Target, a response regulator receiver protein from Cyanophyceae (possibly a single domain of it): MNYQKEKFTLLIANDDEDTRFLVKEALKEVRLAITSEFVENGEQVLDYLYRRGQYLGSSNWHQPDLILLDLNMPRLDGRETLTSIRSDPHLQQIPVVILTTSHRRGDILLCYRLGANSFISKPVTFEGLLEVMKTLCEYWFEIVSLPPDM

Starting design, a 93-residue minibinder: SKKYTKEEAKELVRKVKEAFEAWDEEDEDEDEEIEEIAKELAEVADRGPEELPDELFEKHKEWAEKLKKLDPENAGLNAMLTLAAALERALNQ

A model of the two together, with the target as the first chain:
């Protein structure tokens, strides 16, 4: 198996401090070279992507290879955030995976229509979250590393 | 058994997109059409298009099994959504 991309930049948006902590701990167990950035709402997602506000002039900024996005966030929620990402030709290609507590079929279908690449109901255990994060990163890292003319 | 062609995979992605755009108005009432499309997508995951790496489909099978454990009631929908989006990305790159 040949790896075409050696670093993976992951942007995680979630307003729940405990979820951000557990995702951070799970990423320590993933054996890929991952740079992770954590934000607390959709407005911060867009500020990061456009390098504005608190991210203006950041010296180690990288466009994310994957965005892990919660639906229920203050200021700009996940649905509004996803819509904004997909409406911008410079951002619309970034894979967005929803990680949220919802199991609602209506939420799943709406997210797909808005352009989500996957929808994951957040596991209740750390072991479940760890398995999700390992598989998610390996899956999407493989996809973003595919050659253009496959 | 033979792999799917690239054209067959593209057509299946179109079917997924059309099914979900039409479905939006009723919230939860499209089970037969979605089931048929999920069945076709499972066959693509099993055999893969000729021009895409087998590793993608092996990883998708692992992902689909985890989706079954995480959300059994929506596992087919989530697997379909994920594969269609992954195929669309791979086929348009």
């Amino acid at each position: 198996m040949n790896y075409q991309k050696e670093k993976f930049t992951l942007l995680i948006a979630n307003d729940d401090e405990d979820t951000r902590f557990l995702v951070k701990e799970a990423l320590k167990e993933v054996r890929l070279a991952i740079t992770s950035e954590f934000v607390e709402n959709g407005e911060q997602v867009l500020d990061y992507l456009y390098r504005r506000g608190q991210y203006l002039g950041s010296s180690n900024w990288h466009q994310p290879d994957l965005i892990l996005l919660d639906l229920n966030m203050p200021r700009l929620d996940g649905r509004e955030t996803l819509t904004s990402i997909r409406s911008d030709p410079h951002l619309q290609q970034i894979p967005v995976v929803i990680l949220t507590t919802s199991h609602r079929r209506g939420d799943i279908l709406l997210c797909y229509r808005l352009g989500a690449n996957s929808f994951i109901s957040k596991p209740v255990t750390f072991e479940g979250l760890l398995e999700v994060m390992k598989t998610l990163c390996e899956y999407w890292f493989e996809i973003v590393s595919l050659p253009p003319d496959m | 058994s033979k792999k799917y062609t690239k054209e067959e995979a593209k057509e299946l992605v179109r079917k997924v997109k059309e099914a979900f755009e039409a479905w939006d108005e009723e919230d939860e009432d499209e089970d037969e059409e979605i089931e048929e499309i999920a069945k076709e997508l499972a066959e693509v995951a099993d055999r893969g298009p000729e021009e895409l790496p087998d590793e993608l489909f092996e990883k998708h099978k692992e992902w689909a099994e985890k989706l079954k454990k995480l959300d059994p009631e929506n596992a087919g929908l989530n697997a379909m959504l994920t594969l269609a989006a992954a195929l669309e990305r791979a086929l348009n790159q």

The site ran from a target helix carrying Arg105, Ile108, Leu109 and Tyr112, across a strand from Ser118 to Ser121, to a helical stretch from Glu131 to Ser145. It was largely hydrophobic, with charged residues at its margins, and the starting binder met it mainly through its third and fourth helices. All structures and binding outcomes here were computed, and none was measured.

The first variant put serine in place of Leu56, a residue of the binder's third helix that rested against target Ile143. After this substitution, the binder was predicted to bind about as before. Ser56 made no lasting contact with the target, which suggested that the leucine had contributed little in this design. The starting design remained the incumbent, the best design so far and the parent of the next variant.

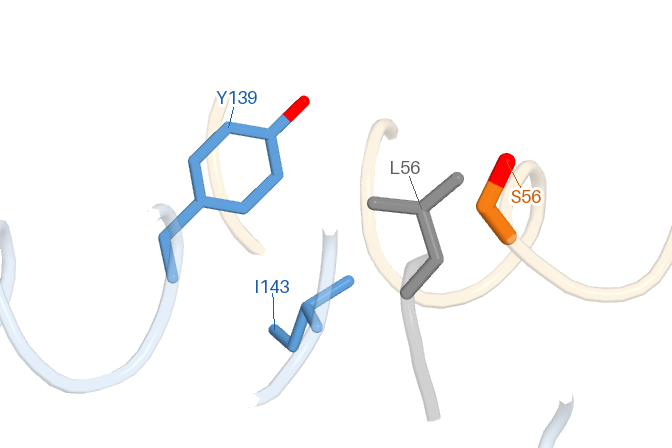
Serine in place of binder Leu56 near target Tyr139 and Ile143, with the old side chain gray, the new one orange and target residues blue. Throughout, dashed lines are the polar contacts of just the one model drawn; the description keeps to bonds found in a majority of the models.

Next came isoleucine in place of Asn78, in the binder's fourth helix, where the asparagine only grazed target Ile108 and Phe119. In the modelled complex this was an affinity-enhancing change, and the variant became the incumbent. Ile78 packed against both residues, although binder Leu77 lost its contact with target Ile108. A branched hydrocarbon probably suited this nonpolar patch better than an amide, which is costly to bury without hydrogen-bond partners.

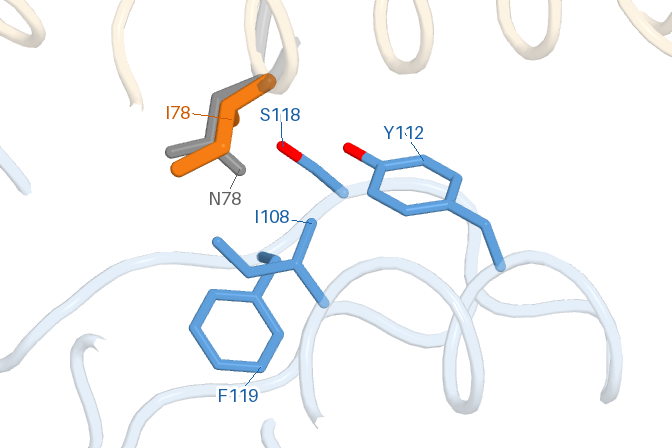
Isoleucine in place of binder Asn78, with target Ile108, Tyr112, Ser118 and Phe119.

The third variant combined glutamate in place of Ile34, tyrosine in place of Asp71 and arginine in place of Ile78. Binder Ile34 had no stable target contact, Asp71 hydrogen-bonded to target Ser121, and Ile78 lay against target Ile108 and Phe119. The computed verdict was a large loss in affinity, and the incumbent stayed. No reliable binding pose emerged, so new contacts could not be read. A charge on the hydrophobic patch, a lost hydrogen bond or a disturbed second helix could each have been responsible.

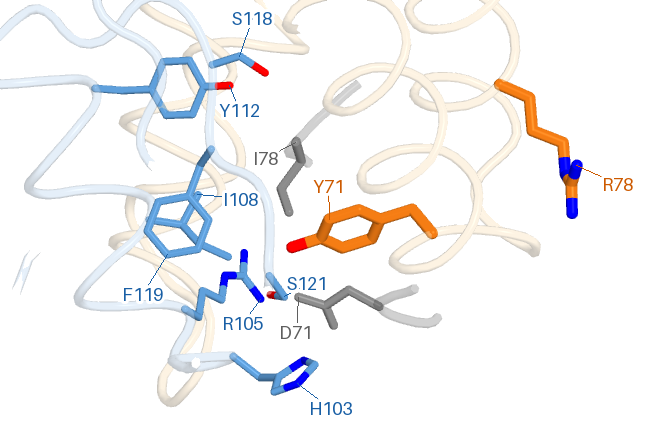
Tyrosine in place of binder Asp71 and arginine in place of Ile78, laid onto the earlier pose beside target His103, Ile108, Phe119 and Ser121.

Tyrosine in place of Trp63 was tried with valine in place of Leu70 and asparagine in place of the binder's terminal Gln93. The tryptophan had touched target Ile120, Val132, Thr135 and Tyr139, the leucine had touched target Pro123 and Val132, and the glutamine had no regular partner. With these substitutions the binder was expected to bind tighter, and all three were carried forward. Tyr63 hydrogen-bonded to target Ser118 while packing against Ile120, Thr135, Leu136 and Tyr139. Binder Val70 kept the leucine's partners, and Asn93 hydrogen-bonded to the side chain and backbone of target Asp149. The added polar contacts plausibly helped, though no substitution could be credited alone.

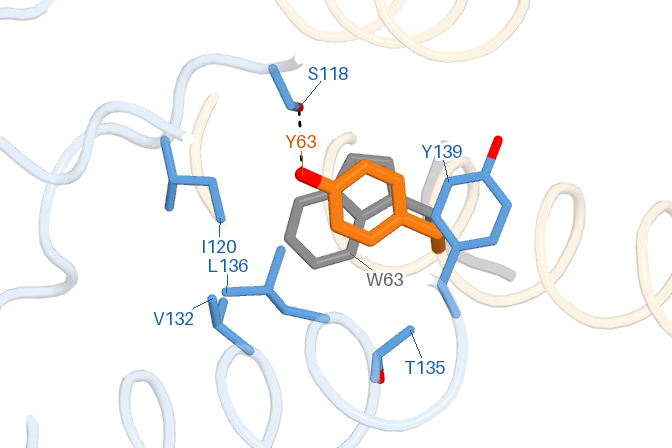
Tyrosine in place of binder Trp63, among target Ser118, Ile120, Thr135, Leu136 and Tyr139.

Methionine then went in place of Leu81, which leaned on target Tyr112 from the binder's fourth helix. For the modelled complex this was an affinity-reducing change, and it was not kept. Met81 retained the contact with target Tyr112 and also reached Ala116, Ser118 and Phe119, while contacts around target Ile143 were rearranged. The broader packing did not explain the result.

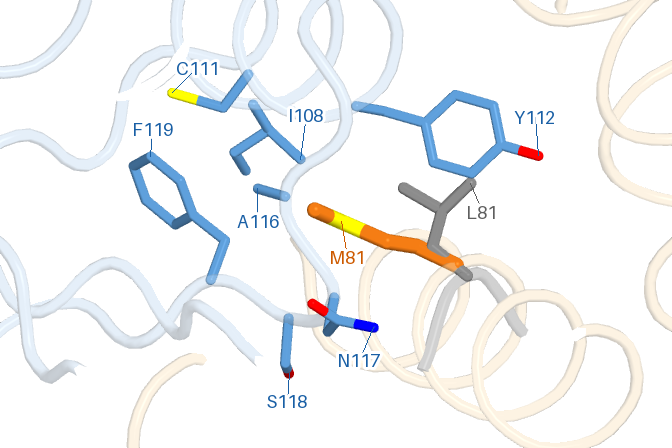
Methionine in place of binder Leu81, with target Tyr112, Ala116, Ser118 and Phe119.

Another variant carried alanine in place of Val70, arginine in place of Leu81 and tryptophan in place of Arg89. The valine had met target Pro123 and Val132, and the leucine target Tyr112. Binder Arg89 had hydrogen-bonded to the backbone of target Gln93 and lain against Pro95 and Ile143. The prediction pointed to a large loss in affinity, leaving the incumbent in place. The pose shifted, and although Arg81 still touched target Tyr112, binder Ala70 and Trp89 made only glancing contacts. Losing holds at both ends of the interface may have let the binder slide.

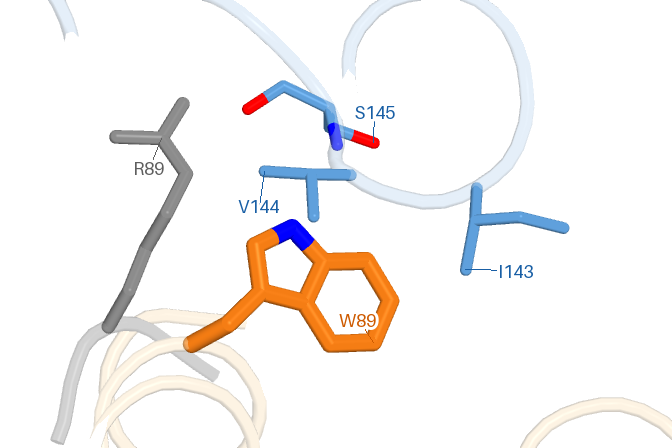
Tryptophan in place of binder Arg89 near target Ile143, Val144 and Ser145, with the old binder laid onto the new pose.

Four substitutions came together next: leucine in place of Lys66, methionine in place of Leu77, proline in place of Leu83 and glycine in place of Ala85. In that order, the old residues formed a salt bridge with target Glu131, packed against target Arg105 and Leu109, brushed target Tyr139 and touched target Asn117. The resulting binder was predicted to bind far more loosely and was set aside. It could not be placed on the target with confidence. Proline and glycine both tend to destabilize helices, so damage to the fourth helix was a plausible cause.

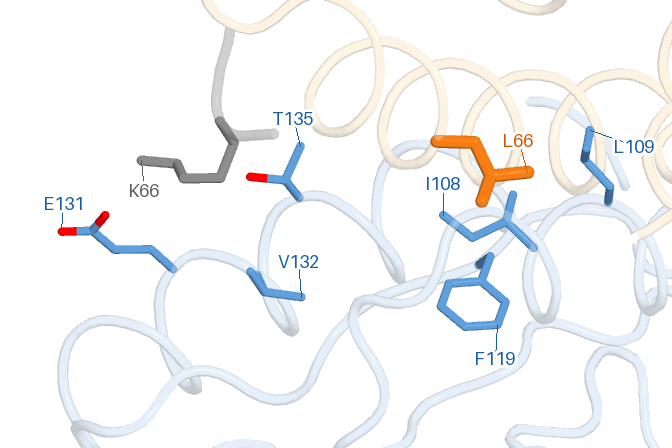
Leucine in place of binder Lys66, laid onto the earlier pose beside target Glu131, Val132 and Thr135.

Alanine in place of Leu83 was tried alone, shortening a binder side chain that only skimmed target Tyr139. The change was computed to be strongly affinity-reducing, and the incumbent stood. Ala83 had no consistent target contact, and distant interactions with target Arg113, Glu138 and Glu142 disappeared. The leucine's own slight contact could hardly explain so large an effect. It may instead have supported the packing of the binder's helices.

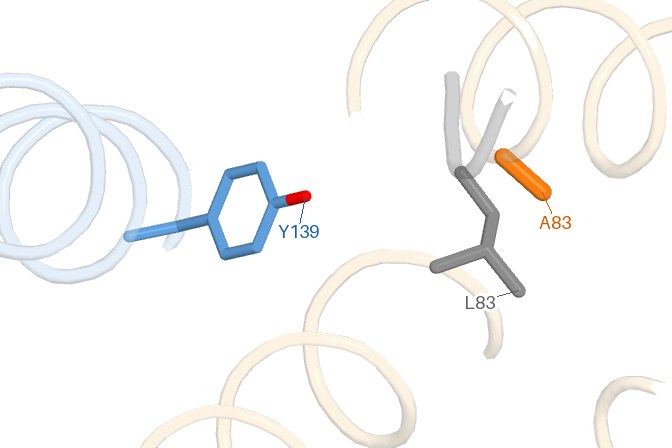
Alanine in place of binder Leu83, with target Tyr139.

Glycine in place of Pro53 altered a binder loop residue that sat against target Leu146. The predicted result was a loss in affinity, so the proline stayed. Gly53 gave up that contact, and the salt bridge from binder Lys59 to target Glu138 was lost, although another formed between binder Glu35 and target Arg105. Reduced packing and a more flexible loop were both possible reasons.

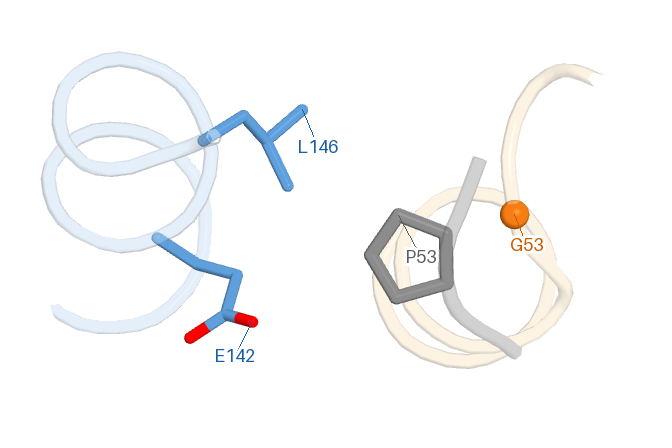
Glycine in place of binder Pro53, with target Glu142 and Leu146.

Methionine in place of Leu81 returned, now with alanine in place of Lys66. The leucine had touched target Tyr112, and the lysine had formed a salt bridge with target Glu131. After this pair, the binder was predicted to bind tighter, and it became the incumbent. Ala66 nestled against target Glu131, Val132 and Thr135, while Met81 spanned target Tyr112 and Ala116 through Phe119. Because the methionine alone had fared worse on the same parent, the alanine made the difference in that setting. A small, helix-favoring residue perhaps fitted the target helix better than a long lysine, whose exposed salt bridge may have been worth little. Ala66 was not tried without the methionine.

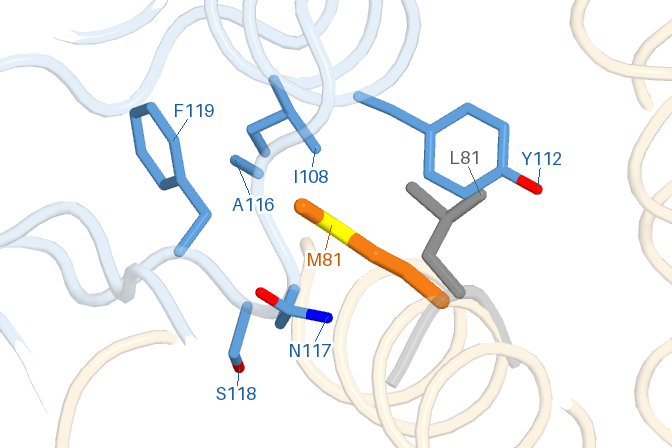
Methionine in place of binder Leu81, with target Tyr112, Ala116, Asn117, Ser118 and Phe119.

Leucine in place of Tyr63 changed the binder residue that hydrogen-bonded to target Ser118 and packed among Ile120, Thr135, Leu136 and Tyr139. This was an affinity-reducing change in the model, and the tyrosine was retained. Leu63 reached only target Thr135 and Tyr139. It seemed too short to bridge the target's helix and strand, as both tyrosine and tryptophan had done, and it offered no hydroxyl.

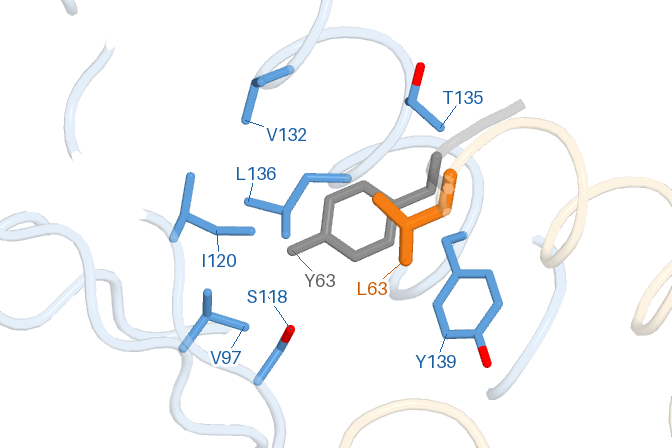
Leucine in place of binder Tyr63, among target Ser118, Ile120, Thr135, Leu136 and Tyr139.

Near the binder's C terminus, arginine in place of Ala90 was paired with glutamine in place of Asn93. The alanine had grazed target Leu146 and Met150, and the asparagine by then only brushed target Pro147, Pro148 and Met150. The computed reading was a drop in affinity, and the incumbent was unchanged. Arg90 hydrogen-bonded to the backbone of target Ile143 and touched Val144 and Leu146, while binder Gln93 found no lasting partner. Binder Pro53 and Lys59 lost some packing, but other contacts appeared, and the balance gave no clear explanation.

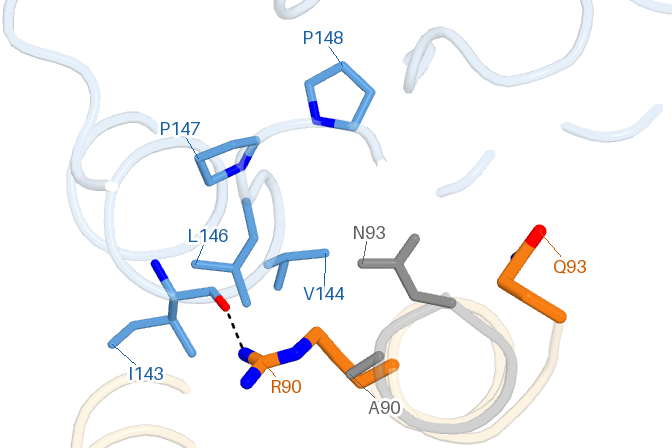
Arginine in place of binder Ala90 and glutamine in place of Asn93, with target Ile143, Val144, Leu146, Pro147 and Pro148.

Arginine in place of Ala90 was then combined with glutamate in place of Asp29, valine in place of Pro49 and phenylalanine in place of Leu56. The leucine had packed against target Tyr139 and Ile143, the alanine had its faint contacts with target Leu146 and Met150, and the other two had no persistent ones. This binder was expected to bind more tightly, and all four substitutions entered the incumbent. Phe56 lay on target Ile143, as binder Glu55 and Lys59 now did too. Arg90 hydrogen-bonded to that residue's backbone and touched target Val144. Closer enclosure of target Ile143 may have helped, but similar contacts had appeared in the preceding variant. Binder Glu29 and Val49 stayed clear of the target and could have acted through the fold, so the credit remained unassigned.

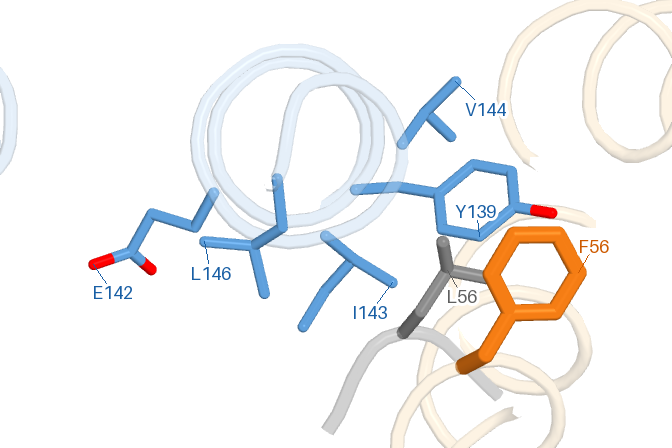
Phenylalanine in place of binder Leu56, with target Tyr139, Glu142, Ile143, Val144 and Leu146.

The next variant had valine in place of Lys17, alanine in place of Glu51 and arginine in place of Phe56. The lysine had scarcely reached target Tyr112, the glutamate had no regular partner, and the phenylalanine had covered target Ile143. Together they were modelled as a strongly affinity-reducing change and were discarded. Binder Val17 and Ala51 gained no contacts, while Arg56 touched target Ile143 and Leu146 and hydrogen-bonded to the backbone of Pro147. Binder Glu55 and Lys59 came away from target Ile143. A charge may have been unwelcome on this hydrophobic edge, though the other substitutions could have disturbed the binder itself.

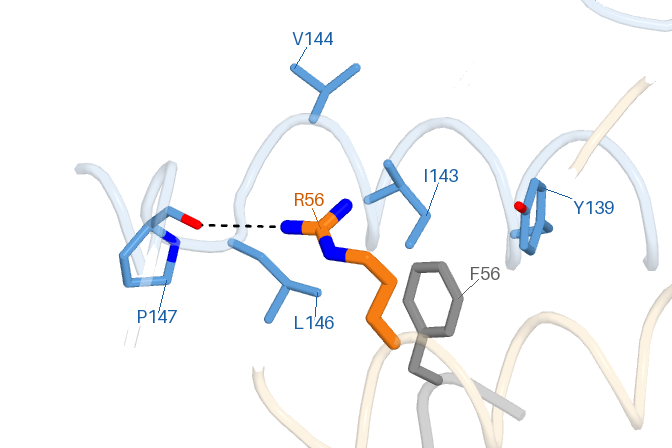
Arginine in place of binder Phe56, with target Ile143, Leu146 and Pro147.

Methionine in place of both Glu25 and Phe56 came with leucine in place of Ala66 and histidine in place of Arg90. The old residues had respectively grazed target Gly106, covered target Ile143, touched target Glu131 and Val132, and engaged target Ile143 and Val144. The prediction showed no real difference in affinity, so the incumbent was kept. Met25 packed against target Gly106, Met56 held target Ile143, and Leu66 added target Thr135. Binder His90 hydrogen-bonded to the backbone of target Ile143, Val144 and Leu146. These positions may have been tolerant, or the gains may have been offset by packing lost at binder Val16 and Leu67.

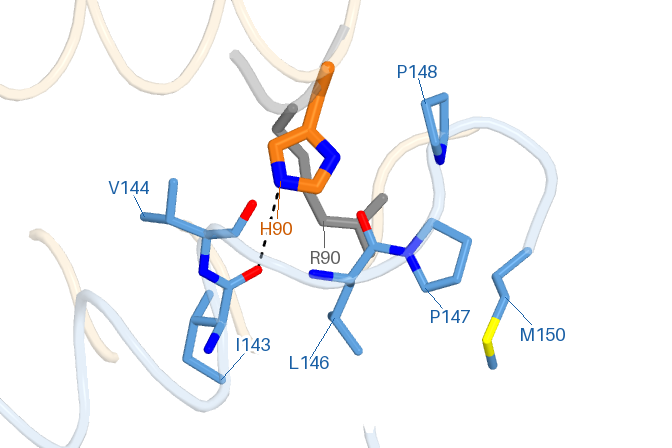
Histidine in place of binder Arg90, with target Ile143, Val144 and Leu146.

Isoleucine in place of Phe56 was tried with histidine in place of Lys69 and glycine in place of Thr82. The phenylalanine had rested on target Ile143, the lysine had formed a salt bridge with target Glu131, and the threonine had hydrogen-bonded to target Ser118. Afterward the binder was predicted to bind more loosely, and the incumbent held. Ile56 touched target Leu146 instead, His69 hydrogen-bonded to target Glu131, and Gly82 only skimmed the surface. The missing salt bridge, the lost bond to target Ser118 and a more flexible fourth helix could all have contributed.

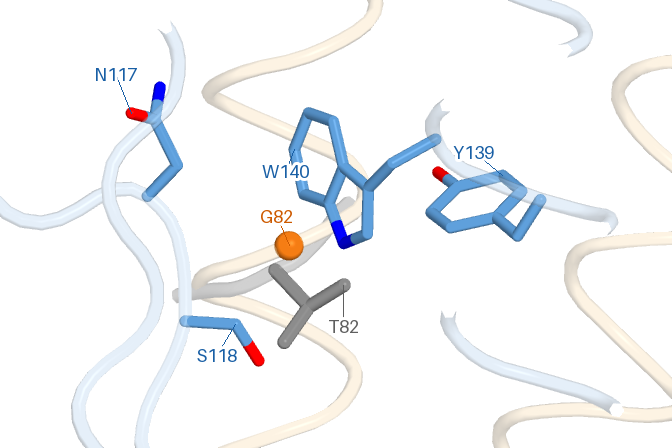
Glycine in place of binder Thr82, with target Asn117, Ser118, Tyr139 and Trp140.

The best design overall was the thirteenth variant, which differed from the start by carrying Glu29, Val49, Phe56, Tyr63, Ala66, Val70, Ile78, Met81, Arg90 and Asn93. Its interface was modelled with confidence, and its predicted binding was far better than the starting design's.

Its sequence: SKKYTKEEAKELVRKVKEAFEAWDEEDEEEDEEIEEIAKELAEVADRGVEELPDEFFEKHKEYAEALKKVDPENAGLIAMMTLAAALERRLNN

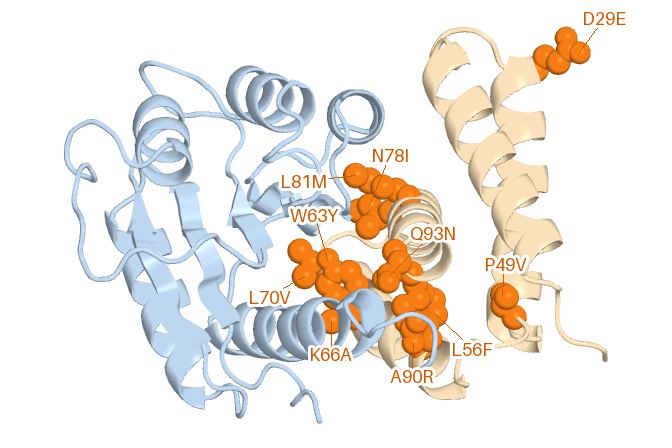
The whole final complex, with the target pale blue, the binder pale orange and the side chains that differ from the start as orange spheres.

The predictions favored a hydrophobic center with a few well-placed hydrogen bonds. The clearest evidence supported a branched nonpolar side chain at binder position 78, against target Ile108 and Phe119, and an aromatic one at 63, where tyrosine reached from the target helix to Ser118. Methionine at binder position 81 was favored with alanine at 66, but not with lysine there. Position 56, beside target Ile143, accepted several uncharged residues, and arginine or histidine at 90 could bond to the nearby target backbone. The best design also kept binder Phe20, Trp23 and Leu77 around target Leu109, hydrogen bonds from binder Asp71 and Thr82 to the target strand, and salt bridges from binder Asp31 and Lys69 to target Arg105 and Glu131, though none of these was tested alone.

The predictions disfavored trimming binder Leu83 or Pro53, despite their modest contacts. They also went against arginine at binder positions 56, 78 or 81 and proline or glycine within the fourth helix, although those were seen only in combination with other substitutions. Added contacts did not by themselves mean better predicted binding, and preserving the binder's own structure appeared to matter as well.